The starting design is a 77-residue minibinder that sets two helices and their adjoining loops against its target, a DUF4440 domain-containing protein from Actinomycetes.

Target sequence: MTAGIDQGLDDLIKRYERAFNTNDAESMNALFVEDPVFVNFGGNLVDDRESLYRVQRFVFGSGGPLEDVSVSYTIERITHLTAGRAVIHARQRTLGADTASTDRPRKDPMEAIFMVVAELVGDEWRIRIGQNTPVA

Starting design: GEKRERLIALAAELDRVHFEAIVKDVIDDELNREISAFFRIFWEIMSYPPEADDPAQLDYMEREARRLIRKARELLA

Folding the sequences together gives this model.
Amino acid sequence: MTAGIDQGLDDLIKRYERAFNTNDAESMNALFVEDPVFVNFGGNLVDDRESLYRVQRFVFGSGGPLEDVSVSYTIERITHLTAGRAVIHARQRTLGADTASTDRPRKDPMEAIFMVVAELVGDEWRIRIGQNTPVA
Amino acid sequence: GEKRERLIALAAELDRVHFEAIVKDVIDDELNREISAFFRIFWEIMSYPPEADDPAQLDYMEREARRLIRKARELLA
Repeated sequence: MTAGIDQGLDDLIKRYERAFNTNDAESMNALFVEDPVFVNFGGNLVDDRESLYRVQRFVFGSGGPLEDVSVSYTIERITHLTAGRAVIHARQRTLGADTASTDRPRKDPMEAIFMVVAELVGDEWRIRIGQNTPVA
Repeated sequence: GEKRERLIALAAELDRVHFEAIVKDVIDDELNREISAFFRIFWEIMSYPPEADDPAQLDYMEREARRLIRKARELLA
């Protein structure tokens, strides 16, 4: 049982979720390693922490597209590669997006699978690679 | 339908040029706000099935997407 390691990986996703839901670009960026790779919902790749931070500040900032969006992440799989490397697949859903209306059914257009390659840096898990795959 | 698919393609293009402008640190605050407003409406539309589409709204959104793409590309030039 890898309960302690899985707890650290669960905590990483929970901190990411909290940063998302509090529009905290600084806290979100701090979860990444120094030389990350991130691919966003639209297939855009960024491969340095500074550029990633500029994007995060924009999307969560005042007037940004995610300012009023809250999400949940549900871990669907953890795949352990080595003692210090694991892959997380978490399902992202928008809170409140699937309101059941009798007039028109709704679905979450931003539902995605968030894949995280996590790396243990010292005593903390960090995101080395993050990628979103939209769910149609 | 065909209007919805065109809008999805334009939104993807806008997202790409906007992302590039942010990464290159050439985007201005006003254009950031306009693009953000576009995507809030776009995602609301996408939260419903195609049967709920309003053709006039899709036409308006297509015009806005093209306008915003042009403005973002001017900043990148």

On the binder's first helix, Phe19, Ile22 and Val23 cover a target patch that includes Val46, Ser51, Arg54, Val55 and Phe58. The second helix runs past the target's Gly63, Gly64 and Pro65, then brings binder Trp43, Glu44, Ser47 and the adjoining Tyr48 to the target loop spanning Arg104 to Met110. All structures and binding effects here, however plausible, are computed rather than measured. Each round mutates the template, meaning the best design so far.

## Round 1: R16K+S36F

Carrying R16K+S36F, the modelled complex appears less stable than the starting one. Binder position 16 only grazes target Asn44 either way. Phe36 reaches target Phe58 and Val59 but gives up serine's hydrogen bond to the Gly63 backbone. The ring may be too bulky beside this loop, though the pairing leaves the cause open.

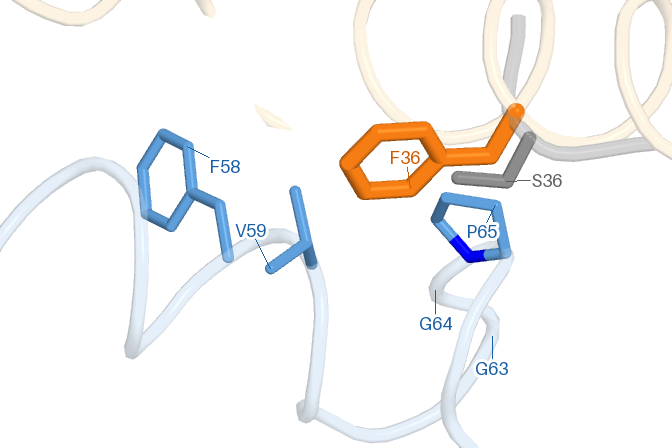
S36F beside target Phe58, Val59 and Gly63 to Pro65, with the old side chain gray, the new one orange and target residues blue. The close-ups each come from a single predicted structure, whose polar contacts are dashed; the text follows the consensus of the predictions, so the two can differ.

## Round 2: D15L

For D15L, the predicted call is little change in binding. Leucine cannot keep aspartate's hydrogen bond to target Asn44, while binder Asn32 gains one to the backbone of target Phe58, perhaps compensating.

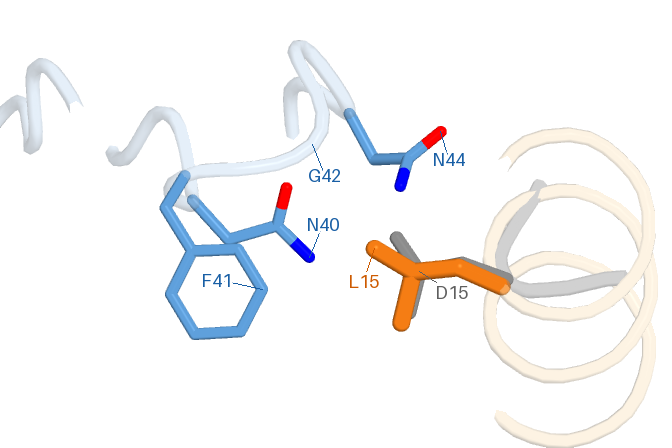
D15L with target Asn40, Phe41, Gly42 and Asn44.

## Round 3: I22Y+N32L

In the I22Y+N32L variant, the binder's predicted hold is far weaker. In the template, both positions lean on target Phe58, and Ile22 also meets target Arg54 and Val55. The variant cannot be placed reliably, so crowding by tyrosine is only a guess, and neither mutation can be blamed alone.

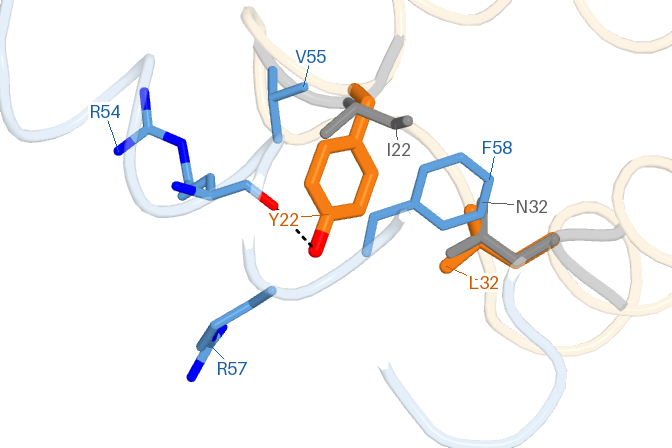
I22Y+N32L with target Arg54, Val55, Arg57 and Phe58.

## Round 4: I27M

Between I27M and the template, the predicted advantage goes to the variant. Ile27, in a binder loop, has no lasting target contact, whereas the longer, flexible methionine reaches target Phe58. Binder Ile22 and Asn32 also gain hydrogen bonds to target Arg54 and Phe58, respectively. Methionine sits well against aromatic rings, which plausibly explains the gain. I27M enters the template.

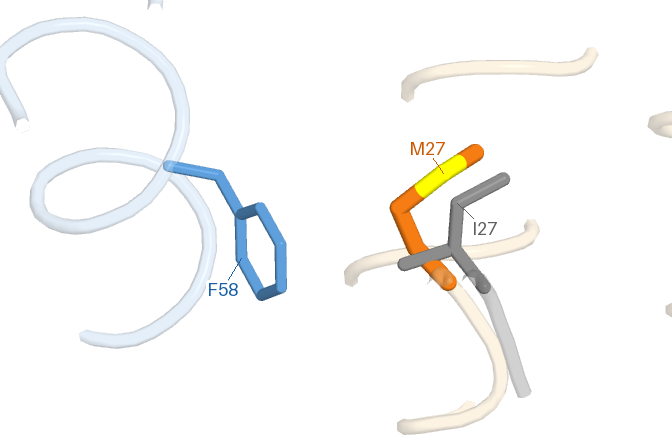
I27M beside target Phe58.

## Round 5: E44Y

The modelled interaction between the target and the E44Y variant is essentially unaffected. Glutamate's salt bridge to target Arg106 gives way to a glancing tyrosine contact, suggesting that this charge pair contributes little.

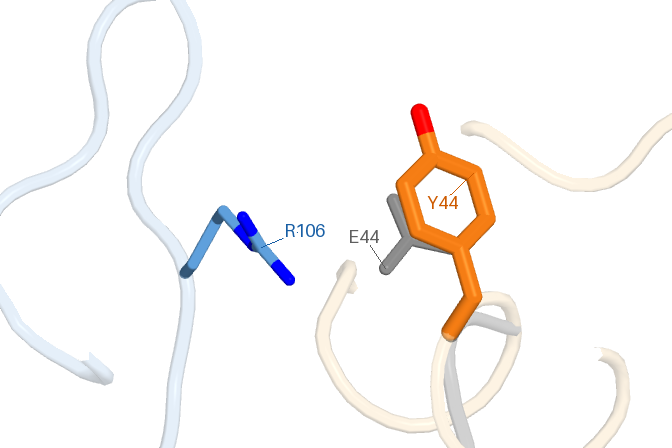
E44Y beside target Arg106.

## Round 6: R33S+A52E

The computed effect of R33S+A52E is neutral for binding. Shortening binder Arg33 loosens its contact with target Gly63, while Glu52 forms a salt bridge with target Arg104, which alanine hardly reaches. A loss and a gain may cancel, and neither mutation is kept.

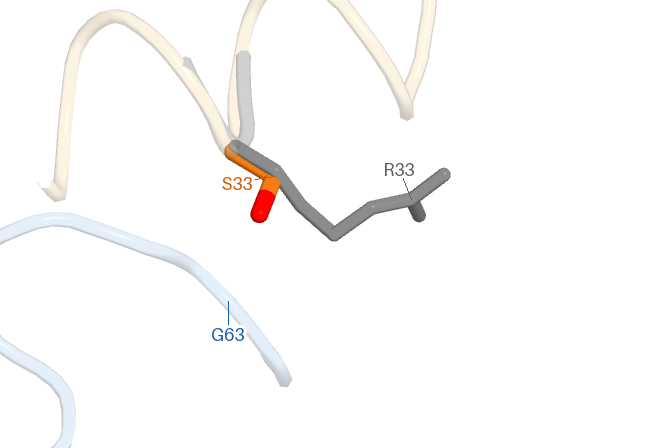
R33S beside target Gly63.

## Round 7: S47L

With S47L, the predicted complex looks less stable than the template's. Leucine keeps the backbone hydrogen bond to target Lys107 but replaces serine's hydrogen bond to target Arg106 with packing. Binder Glu44 also loses its salt bridge, although round 5 suggests that this alone is not the explanation.

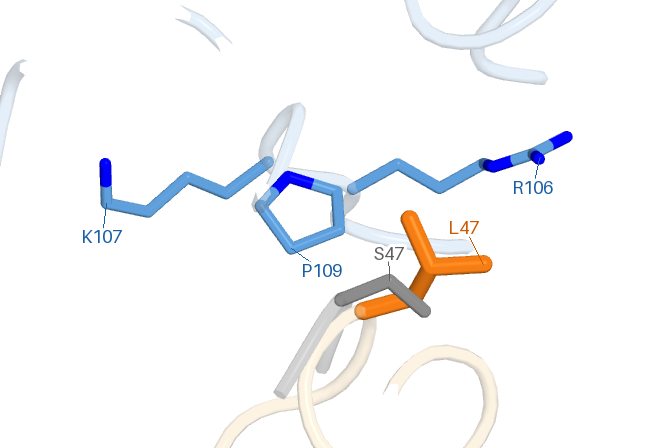
S47L with target Arg106, Lys107 and Pro109.

## Round 8: E44N+A52I

The prediction for E44N+A52I is that it does little to binding. Uncharged asparagine drops the salt bridge to target Arg106, again at no apparent cost, and isoleucine, like alanine, merely brushes target Arg104.

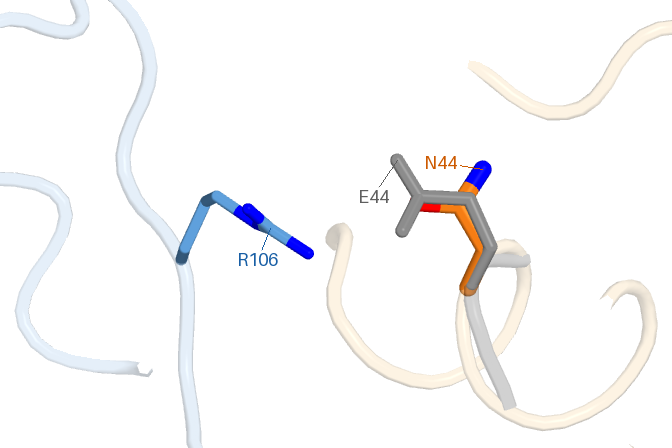
E44N beside target Arg106.

## Round 9: R40F+A52I

In the R40F+A52I variant, the binder's expected hold is about the same. Binder Arg40 donates a hydrogen bond to the backbone of target Gly64, whereas phenylalanine finds no consistent partner. Ile52 now rests against target Arg104, possibly offsetting that loss.

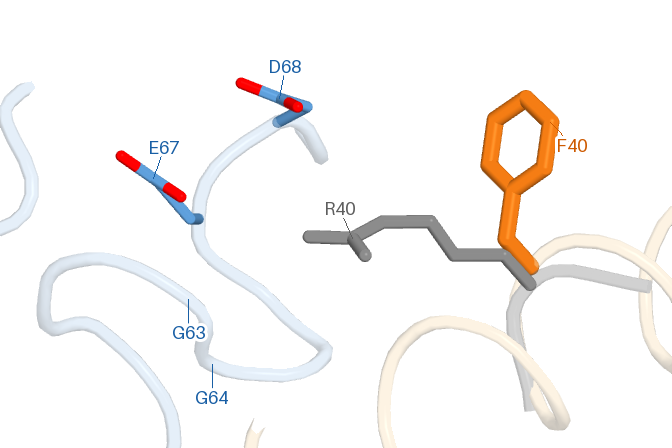
R40F with target Gly63, Gly64, Glu67 and Asp68.

## Round 10: W43M

W43M against the template is a predicted tie. Tryptophan lies against target Pro65, Leu66 and Met110, and methionine against Pro109 and Met110. This nonpolar surface seems content with either hydrophobic side chain.

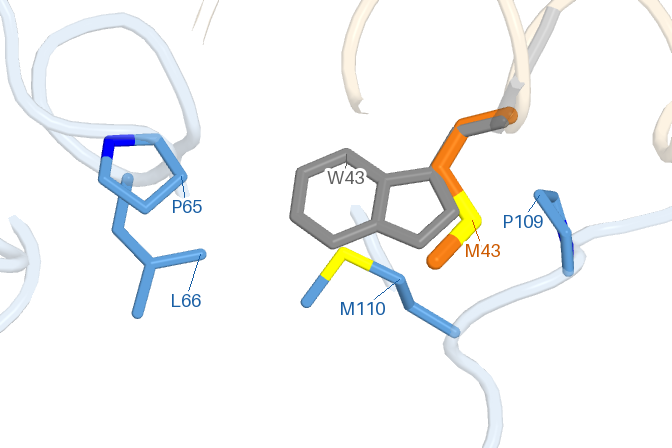
W43M with target Pro65, Leu66, Pro109 and Met110.

## Round 11: D28T+A52E

The modelled interaction with the D28T+A52E variant benefits greatly. Negatively charged Glu52 turns alanine's faint contact with target Arg104 into packing and a salt bridge. Thr28, like aspartate, only skims target Phe58. Elsewhere, binder His18 settles against target Pro65, and binder Ser47 against target Arg106.

The same salt bridge accompanies a tie in round 6, so A52E cannot take sole credit: D28T may help indirectly, or R33S may mask a benefit there. Both mutations join the template.

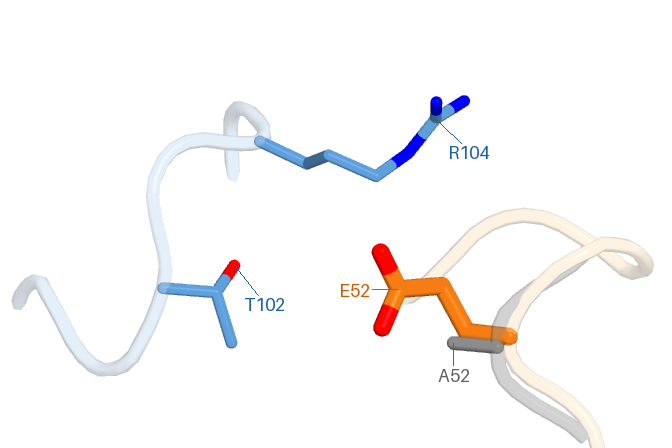
A52E with target Thr102 and Arg104.

## Round 12: S36G

The computed effect of S36G is favorable for binding. Glycine surrenders serine's hydrogen bond to target Gly63 and most contact with that loop, but binder Phe39 now meets target Pro65, and binder Asp25 forms a salt bridge with target Arg54. Binder Ser47 and Glu52 lose some packing. Removing the side chain may let the helix seat better, consistent with the bulky substitution in round 1. S36G is carried forward.

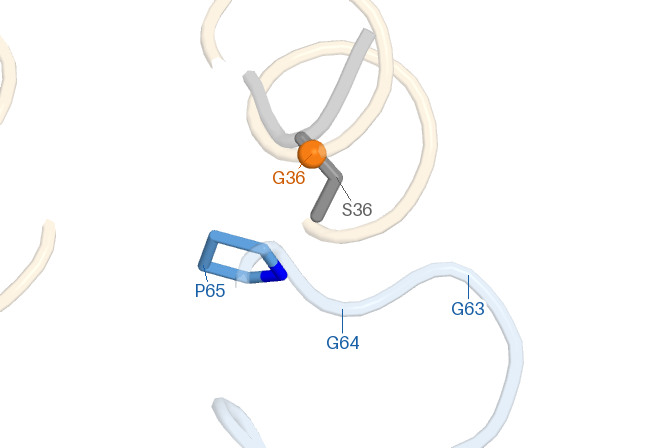
S36G with target Gly63, Gly64 and Pro65.

## Round 13: R16Q+S47I

Carrying R16Q+S47I, the modelled complex appears as stable as the template's. Gln16 makes fuller contact with target Asn44, and Ile47 adds packing against target Arg106 and Pro109 while keeping the backbone bond to Lys107. In exchange, binder Glu44 loses its salt bridge and binder Tyr48 leaves target Arg104.

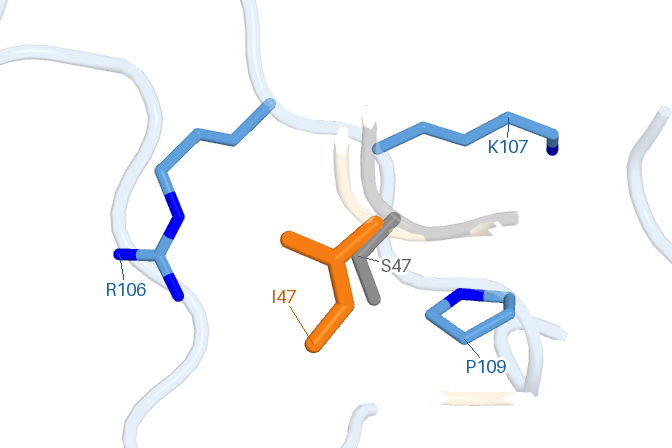
S47I with target Arg106, Lys107 and Pro109.

## Round 14: N32D+Y48I

For N32D+Y48I, the predicted call is reduced binding. Aspartate lacks the amide with which Asn32 donates a hydrogen bond to the backbone of target Phe58. Ile48 loses tyrosine's packing against target Arg104 and Arg106, along with its hydrogen bond to the latter. Binder Ser47 gains contact with target Pro109, but either loss could outweigh that.

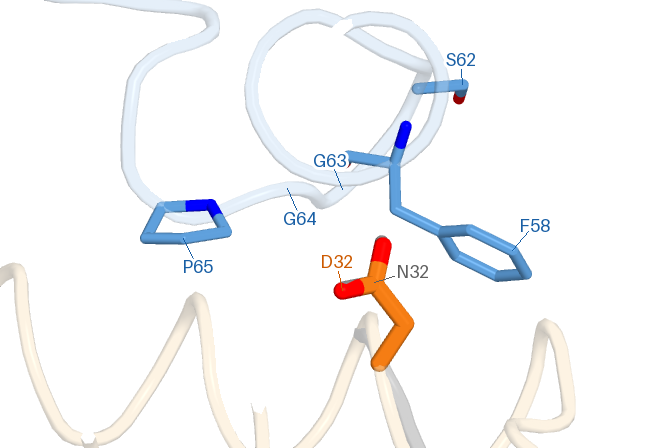
N32D with target Phe58 and Ser62 to Pro65.

## Round 15: M46I

In the M46I variant, the binder's predicted hold is essentially unchanged. Both hydrophobic side chains rest on target Pro109, and an added contact between binder Ser47 and target Arg106 makes no evident difference.

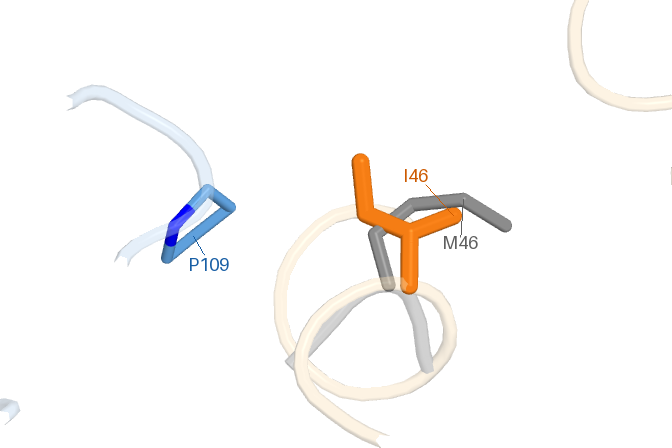
M46I beside target Pro109.

## Round 16: V23I

V23I and the template come out level in predicted binding. Isoleucine retains valine's contacts with target Val46 and Ser51 and its backbone hydrogen bond to target Arg54. It also reaches target Val55, so the extra carbon seems to fit without reward.

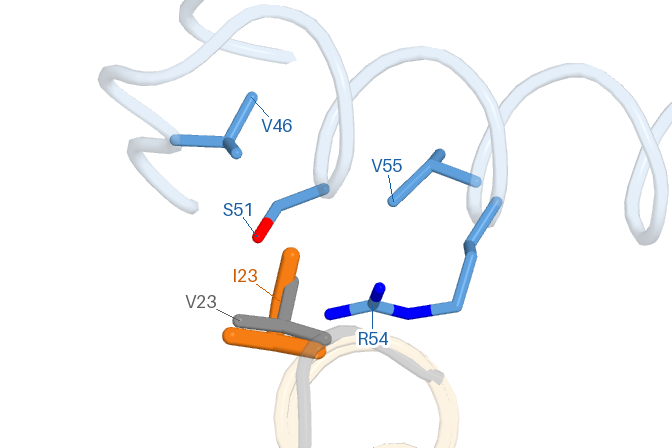
V23I with target Val46, Ser51, Arg54 and Val55.

## Round 17: E5A

The computed interaction with the E5A variant is unaffected. Position 5, early in the binder's first helix, makes no sustained target contact with either side chain.

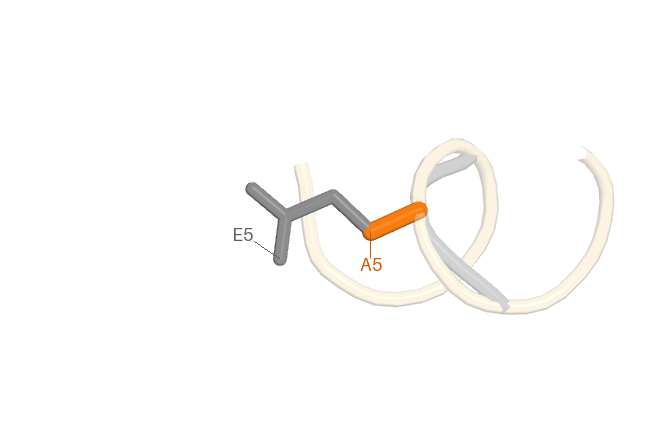
E5A, with no target residue near enough to draw.

## Round 18: N32A

The predicted effect of N32A is unfavorable for binding. Alanine still touches target Phe58 but cannot hydrogen-bond to its backbone. Binder His18 and Phe39 also part from target Pro65, and binder Arg33 from target Gly63. This single mutation suggests that the amide helps hold neighboring contacts in place, which also fits round 14.

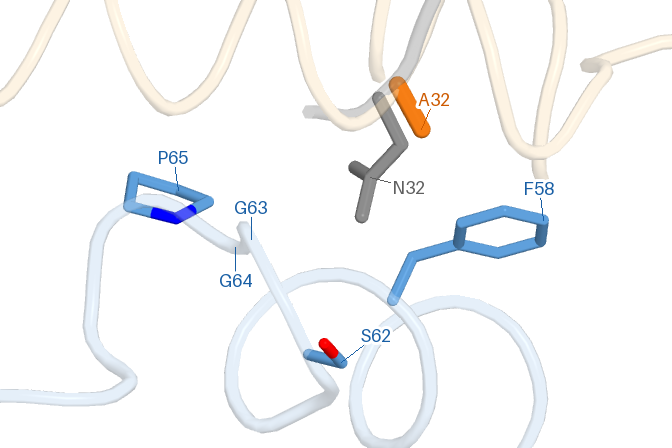
N32A with target Phe58 and Ser62 to Pro65.

## Round 19: F19I

With F19I, the modelled complex looks about as stable as the template's. Isoleucine keeps contact with target Asn44 and Val55 but loses Asn40, Leu45 and Val46, while binder Arg16 comes to rest on target Asn44. A smaller hydrophobic side chain apparently suffices.

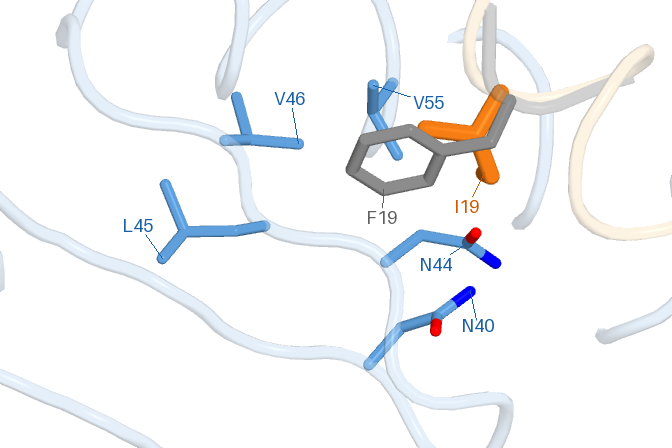
F19I with target Asn40, Asn44, Leu45, Val46 and Val55.

## The resulting design

The best design is the round 12 template, I27M+D28T+S36G+A52E. It is predicted to bind far better than the start, and its interface is modelled with confidence.

Final sequence: GEKRERLIALAAELDRVHFEAIVKDVMTDELNREIGAFFRIFWEIMSYPPEEDDPAQLDYMEREARRLIRKARELLA

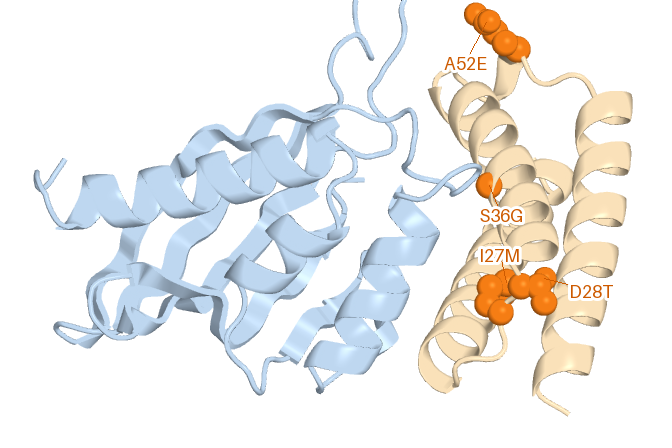
The whole final complex, with the target pale blue, the binder pale orange and side chains that differ from the start as orange spheres.

The predictions favor a binder that surrounds target Phe58 and its helix with hydrophobic side chains, including Ile22 and Met27, and secures the Phe58 backbone with the amide of Asn32. Beside the target's Gly63 to Pro65 loop, they prefer glycine at binder position 36. At the target's arginine-bearing loop, the favored design offers Tyr48, a backbone hydrogen bond from position 47 and an acidic Glu52, whose benefit appears only together with Thr28.

Binder positions 19, 23, 43 and 46 accept the other hydrophobic side chains tried, and the polar contacts of Asp15 and Glu44 seem dispensable. The predictions argue against removing the amide at 32 or placing leucine at 47. Less certainly, because the mutations come in pairs, they also disfavor aromatic bulk at 22 or 36 and replacing tyrosine with isoleucine at 48.